User: What surface of the target, an acyl-CoA thioesterase from Desulfallaceae, does this minibinder cover?

Target: MGKSEINISNNLAAFIKDDPFPNHLGVKIIELSPGYARVSLQVQDYMTNIHRITHGGLVFTLADVALGIASNARGQTAVAVSVNINYIKASKPGDTLIATAVEEHLGRSAANYRVTVEDGQGRLIASAQGLVFIKAGKSNE

Starting binder: SEMEELLREMAEALRLMQASPPEEAEIYADRLVATGSRLYGIIRRRESAAEAAVEAAGGGDEALLERLRRVRREAERYKKRMRLLWRGYLEALN

Computed backbone of the complex, before any changes:
Amino acid sequence: MGKSEINISNNLAAFIKDDPFPNHLGVKIIELSPGYARVSLQVQDYMTNIHRITHGGLVFTLADVALGIASNARGQTAVAVSVNINYIKASKPGDTLIATAVEEHLGRSAANYRVTVEDGQGRLIASAQGLVFIKAGKSNE
Amino acid sequence: SEMEELLREMAEALRLMQASPPEEAEIYADRLVATGSRLYGIIRRRESAAEAAVEAAGGGDEALLERLRRVRREAERYKKRMRLLWRGYLEALN
Repeated sequence: MGKSEINISNNLAAFIKDDPFPNHLGVKIIELSPGYARVSLQVQDYMTNIHRITHGGLVFTLADVALGIASNARGQTAVAVSVNINYIKASKPGDTLIATAVEEHLGRSAANYRVTVEDGQGRLIASAQGLVFIKAGKSNE
Repeated sequence: SEMEELLREMAEALRLMQASPPEEAEIYADRLVATGSRLYGIIRRRESAAEAAVEAAGGGDEALLERLRRVRREAERYKKRMRLLWRGYLEALN
């Protein structure tokens, strides 16, 4: 039976459990609901740039994962079309980073999201805003 | 109301998910997500409609402002109740 073969585009559980890239990075989901998600990861040594600080791409990846979960928890396929990020403070191996995505505005076919990345002490590491396109799906309510 | 009915359905899906073997639990997990997402959509439409009415009136209509406050309080009540169910969903997945 191919039921365990993944319908990732239409199943939030599969999106969460079977997404290889965030899982490889060790991303953990702390909390989710439609339009909201908190995710974390611990920065490892290989996740740094040449200056031994956390790579900006890793910070962006964590923010993007939070955005994806929050927007797709609505039961409709959502795709980010624009994400702008500002890097505020450096982090380093051993730090825990926590991204929180919050829906700020929901239109008929698009939504705006605010994402903050903080360390375990609550310091702001990065701030992002994303515009998400909502594809026609099982429910547009 | 439709929102109470959907919240009850969401809670039942969680209960069934928790009580079922993995293959059957997937069906209830999907139902939980769909039901919760539909309830959230209704909440957001009601909030958005009330917000739009205040904006269209220029923000000075006290009756519209009072309606917006009432809609927001109701929305927060439902969001808090759903938060516990979403937590249960994540726990059941782990």

Advisor: Its second and third helices cover the target's N-terminal helical region, the strands and turn around P34, and patches near R74 and E103. All structures and outcomes here are computed, not measured in experiments.

User: Binder L90 packs on target I29, E31 and L32. Is L90->F predicted to make the association less stable?

Advisor: Yes, much less stable, with no reliable pose. The rigid ring may be too bulky to sit against this strand.

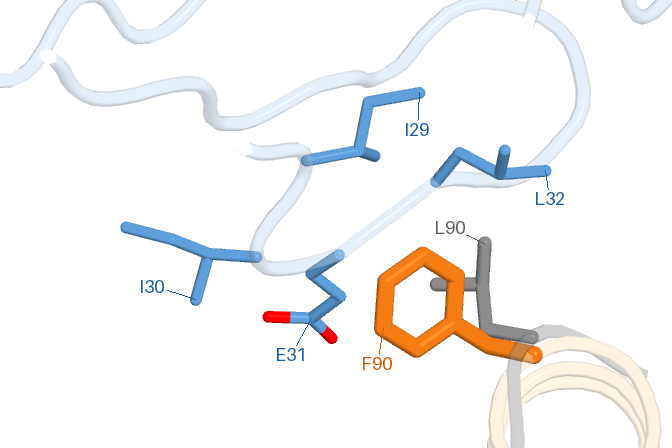
L90->F overlaid on the earlier pose near target I29, E31 and L32, with the old side chain gray, the new orange and the target blue. Each close-up shows one of several predicted models, with close polar atoms joined by dashes; some don't hold up in repeat predictions, and the text doesn't count them.

User: At the same spot, I'd welcome your opinion on whether L90->V pushes predicted affinity up or down.

Advisor: Down, and the placement is uncertain. Valine may fall short of the strand, and it suits a helix less well than leucine.

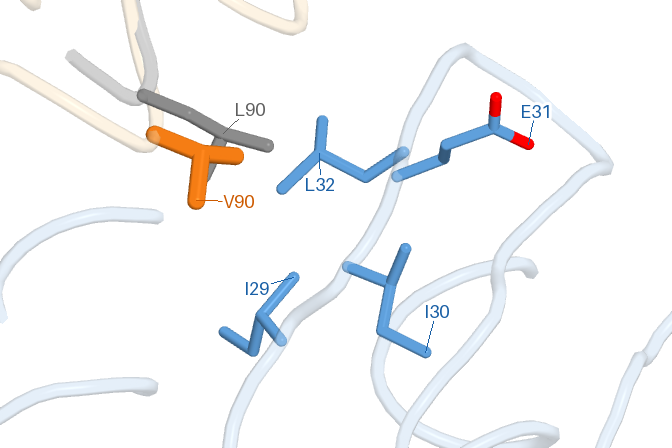
L90->V near target I29, E31 and L32.

User: Binder S48 only grazes target L106. Would S48->N help or hurt the modelled interaction?

Advisor: It helps, giving the best design so far. N48 hydrogen-bonds to the backbone of target L106, probably because the amide reaches farther than serine's hydroxyl. Other contacts shift too: the binder gains some at target I8 and S9 and loses some at A13, E31 and A73.

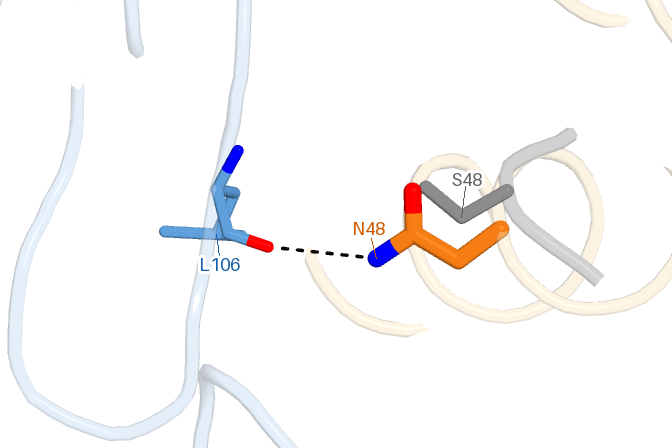
S48->N beside target L106.

User: Binder D30 hydrogen-bonds to target N7 and S9. With N48 kept, could D30->N give a tighter predicted hold?

Advisor: Yes, far tighter, so this becomes the best design so far. N30 bonds to the target's S9 side chain and E5 and S9 backbone, and packs on E5, I6 and S9. Binder M82 also meets target P34. Shedding a negative charge near target E5 may be the main benefit.

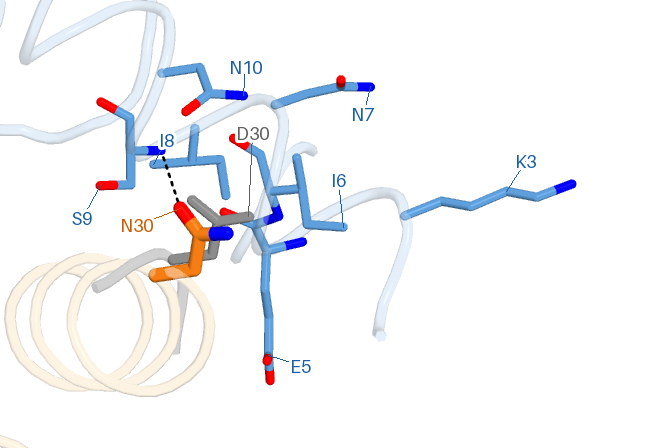
D30->N among target E5, I6, N7 and S9.

User: Binder S37 hydrogen-bonds to the backbone of target R74. In the design carrying N30 and N48, is S37->G expected to destabilize the association?

Advisor: Yes, it becomes less stable. Glycine hardly reaches target R74, and binder N30 loses packing. The missing hydroxyl and a floppier helix could both contribute.

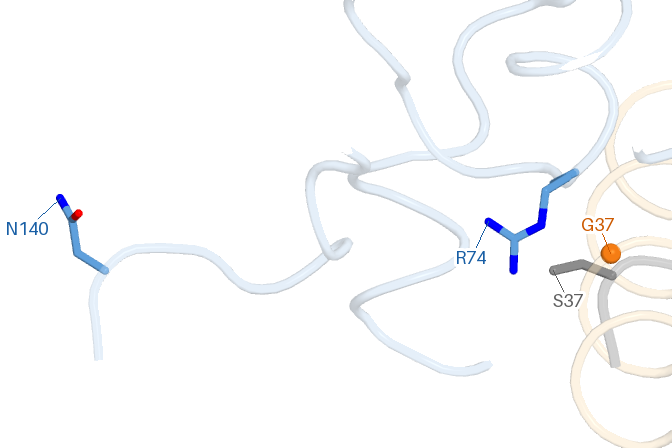
S37->G near target R74 and N140.

User: Binder V33 rests on target L12. Which way does V33->F move predicted affinity?

Advisor: Down. The ring touches target I8, S9 and L12, but binder N30 stops packing on target E5 and S9. The added bulk seems to disturb its neighbor's fit.

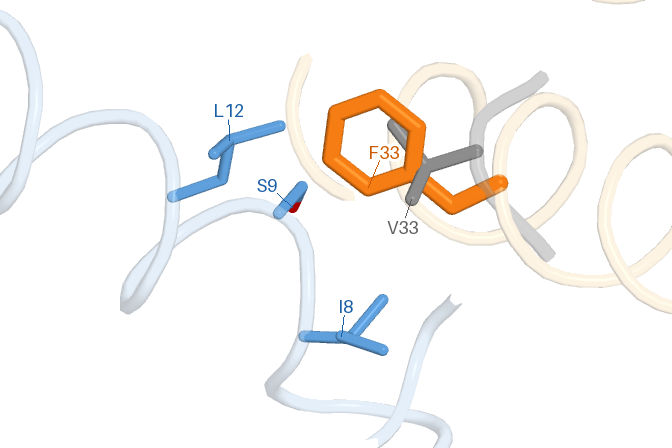
V33->F against target I8, S9 and L12.

User: Binder Y40 packs on target P34, R74 and E103 and hydrogen-bonds to E103. Would Y40->L help or hurt in the model?

Advisor: It hurts badly, leaving no dependable pose. Leucine lacks both the flat ring and the hydroxyl, which probably let tyrosine span this partly polar patch.

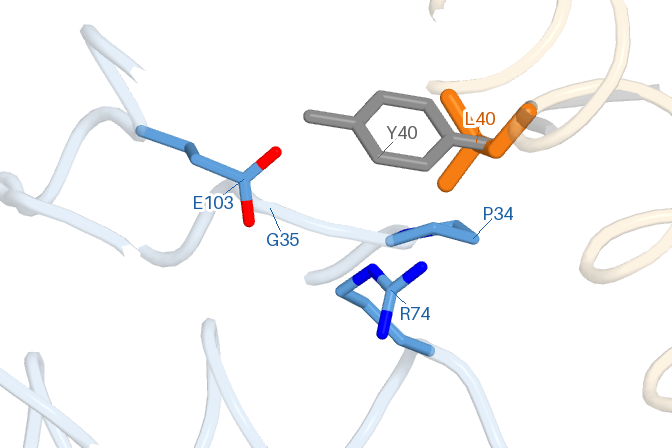
Y40->L overlaid on the earlier pose near target P34, R74 and E103.

User: Binder R44 forms a salt bridge with target E103, bonds to the E104 backbone and lies against L106. Could R44->G tighten the computed hold?

Advisor: No, it is far looser, and the binder cannot be placed with confidence. Removing the side chain presumably costs all those interactions at once.

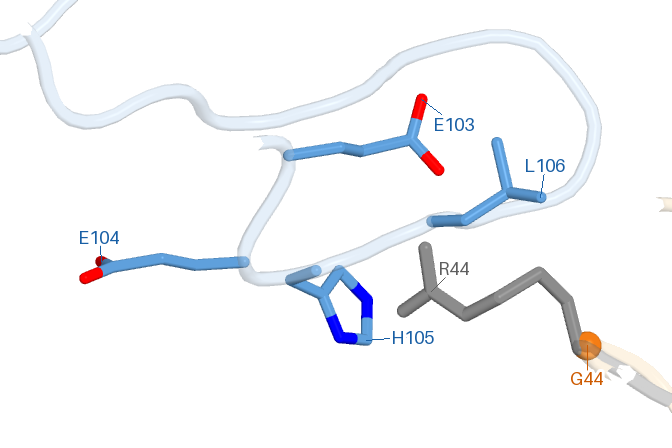
R44->G overlaid on the earlier pose near target E103, E104 and L106.

User: Binder L90 now touches target I29 and L32. Does L90->M lower the association's predicted stability?

Advisor: Yes, greatly, with no trustworthy pose. Methionine, phenylalanine and valine are all hydrophobic, so leucine's particular shape appears to matter.

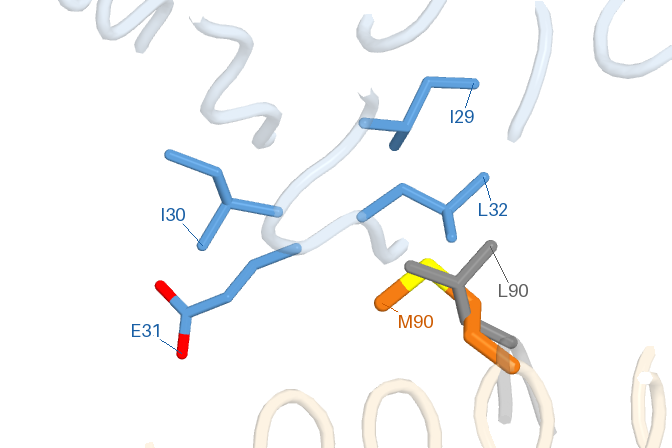
L90->M overlaid on the earlier pose near target I29 and L32.

User: Binder N48 bonds to the backbone of target L106. What's your view: does N48->I raise or lower expected affinity?

Advisor: It lowers it sharply, and no clear pose emerges. Isoleucine might seem a good neighbor for a leucine, but its side chain cannot hydrogen-bond to the backbone, which is likely what counts here.

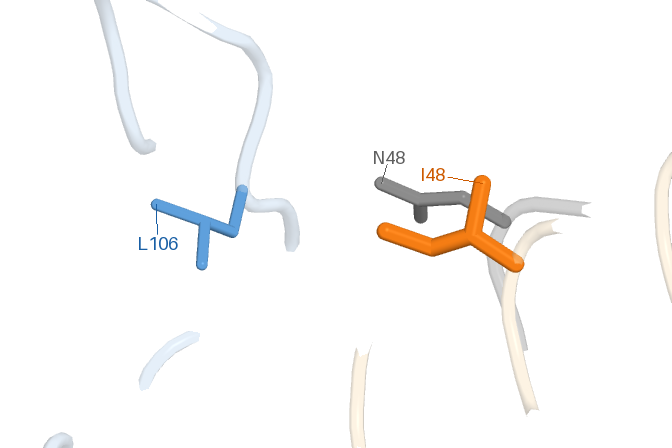
N48->I beside target L106.

User: Back at binder R44, which contacts target E103, E104 and L106, would R44->Y help or hurt the predicted interaction?

Advisor: It hurts a great deal, and the pose is unresolved. Tyrosine fares poorly just as glycine does, suggesting that bulk cannot replace arginine's charge and reach.

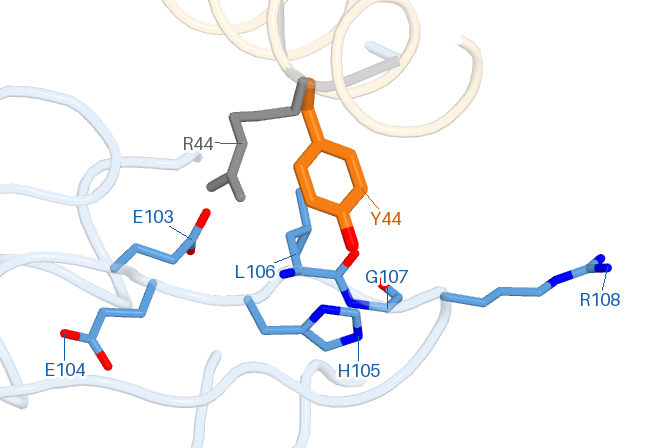
R44->Y overlaid on the earlier pose near target E103, E104 and L106.

User: Binder R87 makes a salt bridge with target E31. Could R87->F strengthen the modelled grip?

Advisor: No, the grip is much weaker, without a convincing pose. A nonpolar ring cannot pair with glutamate, which probably explains the loss.

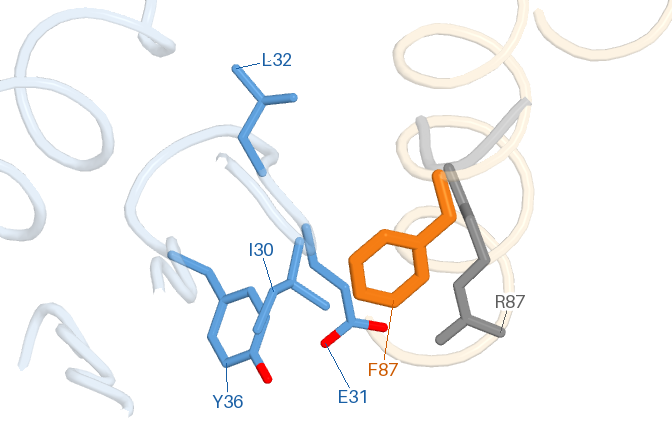
R87->F overlaid on the earlier pose near target E31 and Y36.

User: Returning to binder S37 and its bond to the target R74 backbone, does S37->N make the computed association less stable?

Advisor: Yes, by a wide margin. N37 packs on target R74 without that bond, and binder N30, M82 and L90 all lose contacts. Taken with glycine, this suggests the site needs a small side chain that can hydrogen-bond.

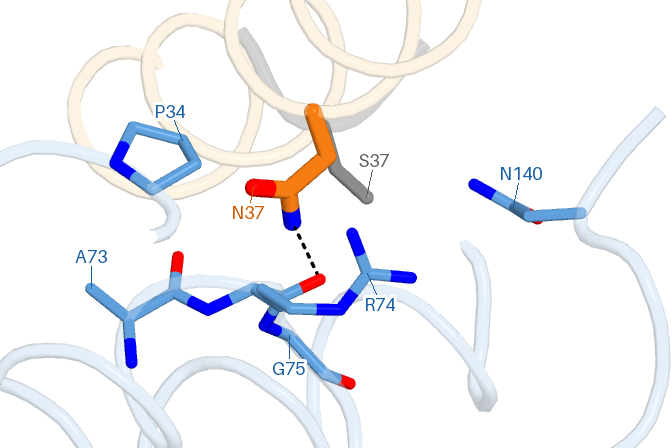
S37->N near target A73, R74, G75 and N140.

User: Binder E26 hydrogen-bonds to target N10. Do you think E26->Q sends predicted affinity up or down?

Advisor: Far down. Q26 keeps the bond to target N10, and binder N30 merely loses its packing on target E5. The contacts don't explain so large a drop.

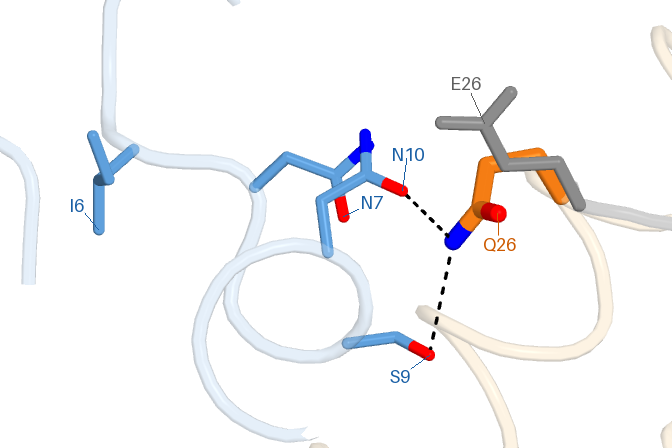
E26->Q near target N7, S9 and N10.

User: Binder W86 packs on target L12, L32, S33 and P34. Is W86->F expected to help or hurt?

Advisor: It helps, making this the best design so far. F86 keeps target L32, S33 and P34 but leaves L12, while binder L90 trades target L32 for I16. The smaller ring may let the helix settle more comfortably.

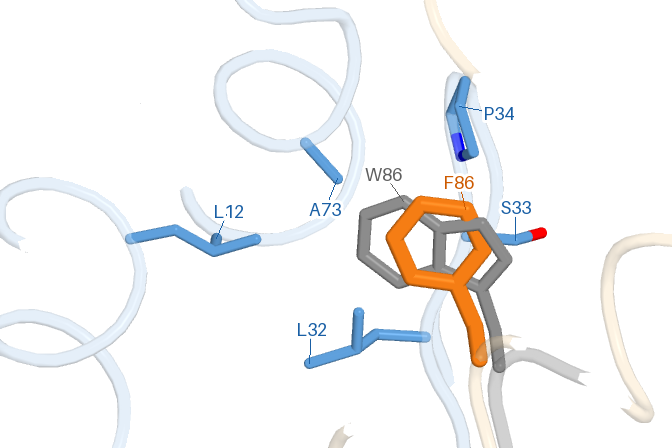
W86->F among target L12, L32, S33 and P34.

User: Binder N30 now packs on target E5, I6 and S9 and bonds to the I6 and S9 backbone. With F86 in place, could N30->R give a tighter predicted hold?

Advisor: No, the hold stays similar, so N30 remains. R30 instead packs on target N10 and bonds to its backbone, while the binder loses contacts with target I8 and I16. This fits the idea that avoiding aspartate's charge matters more than any particular bond.

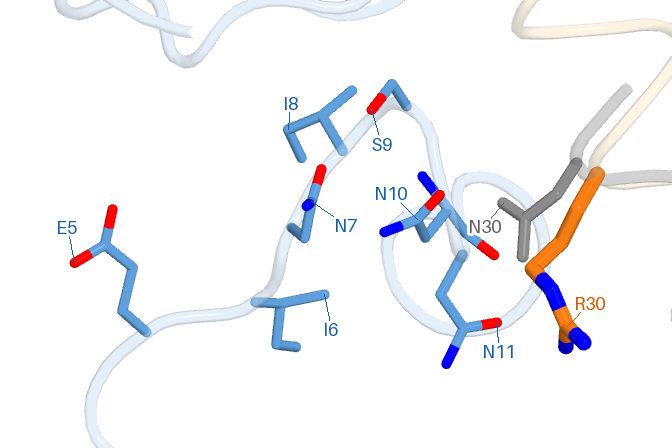
N30->R among target E5, I6, S9 and N10.

User: Which design comes out best overall?

Advisor: The one with D30->N + S48->N + W86->F. It has a confidently modelled interface and is predicted to bind far better than the start.

Final binder: SEMEELLREMAEALRLMQASPPEEAEIYANRLVATGSRLYGIIRRRENAAEAAVEAAGGGDEALLERLRRVRREAERYKKRMRLLFRGYLEALN

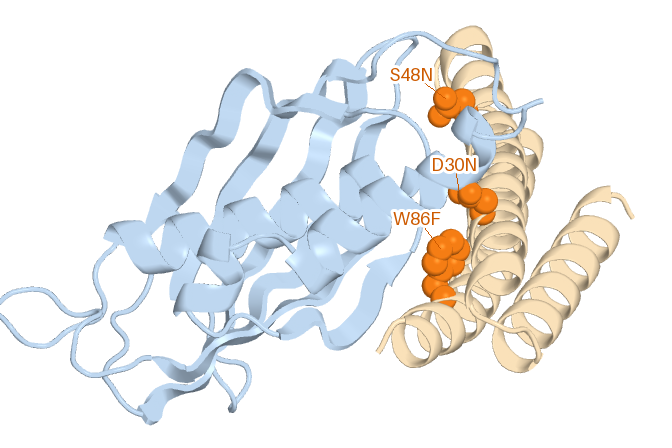
The final complex, with the target pale blue, the binder pale orange and the changed side chains as orange spheres.

User: So what does this target want from a binder?

Advisor: The predictions favor hydrogen bonds to its backbone and charged partners for its glutamates. On the binder's second helix, that means a small S37 at target R74, Y40 and R44 at target E103, and N48 at target L106. Facing the target's N-terminal helix, they favor E26, a compact V33, and asparagine or arginine over aspartate at binder position 30.

On the binder's third helix, they favor R87 opposite target E31, phenylalanine over tryptophan at 86, and leucine at 90. They argue against extra bulk at binder positions 33 and 37, glycine at 37 or 44, and nonpolar replacements for the polar contacts. Even mild changes such as E26->Q and L90->M are predicted to be costly.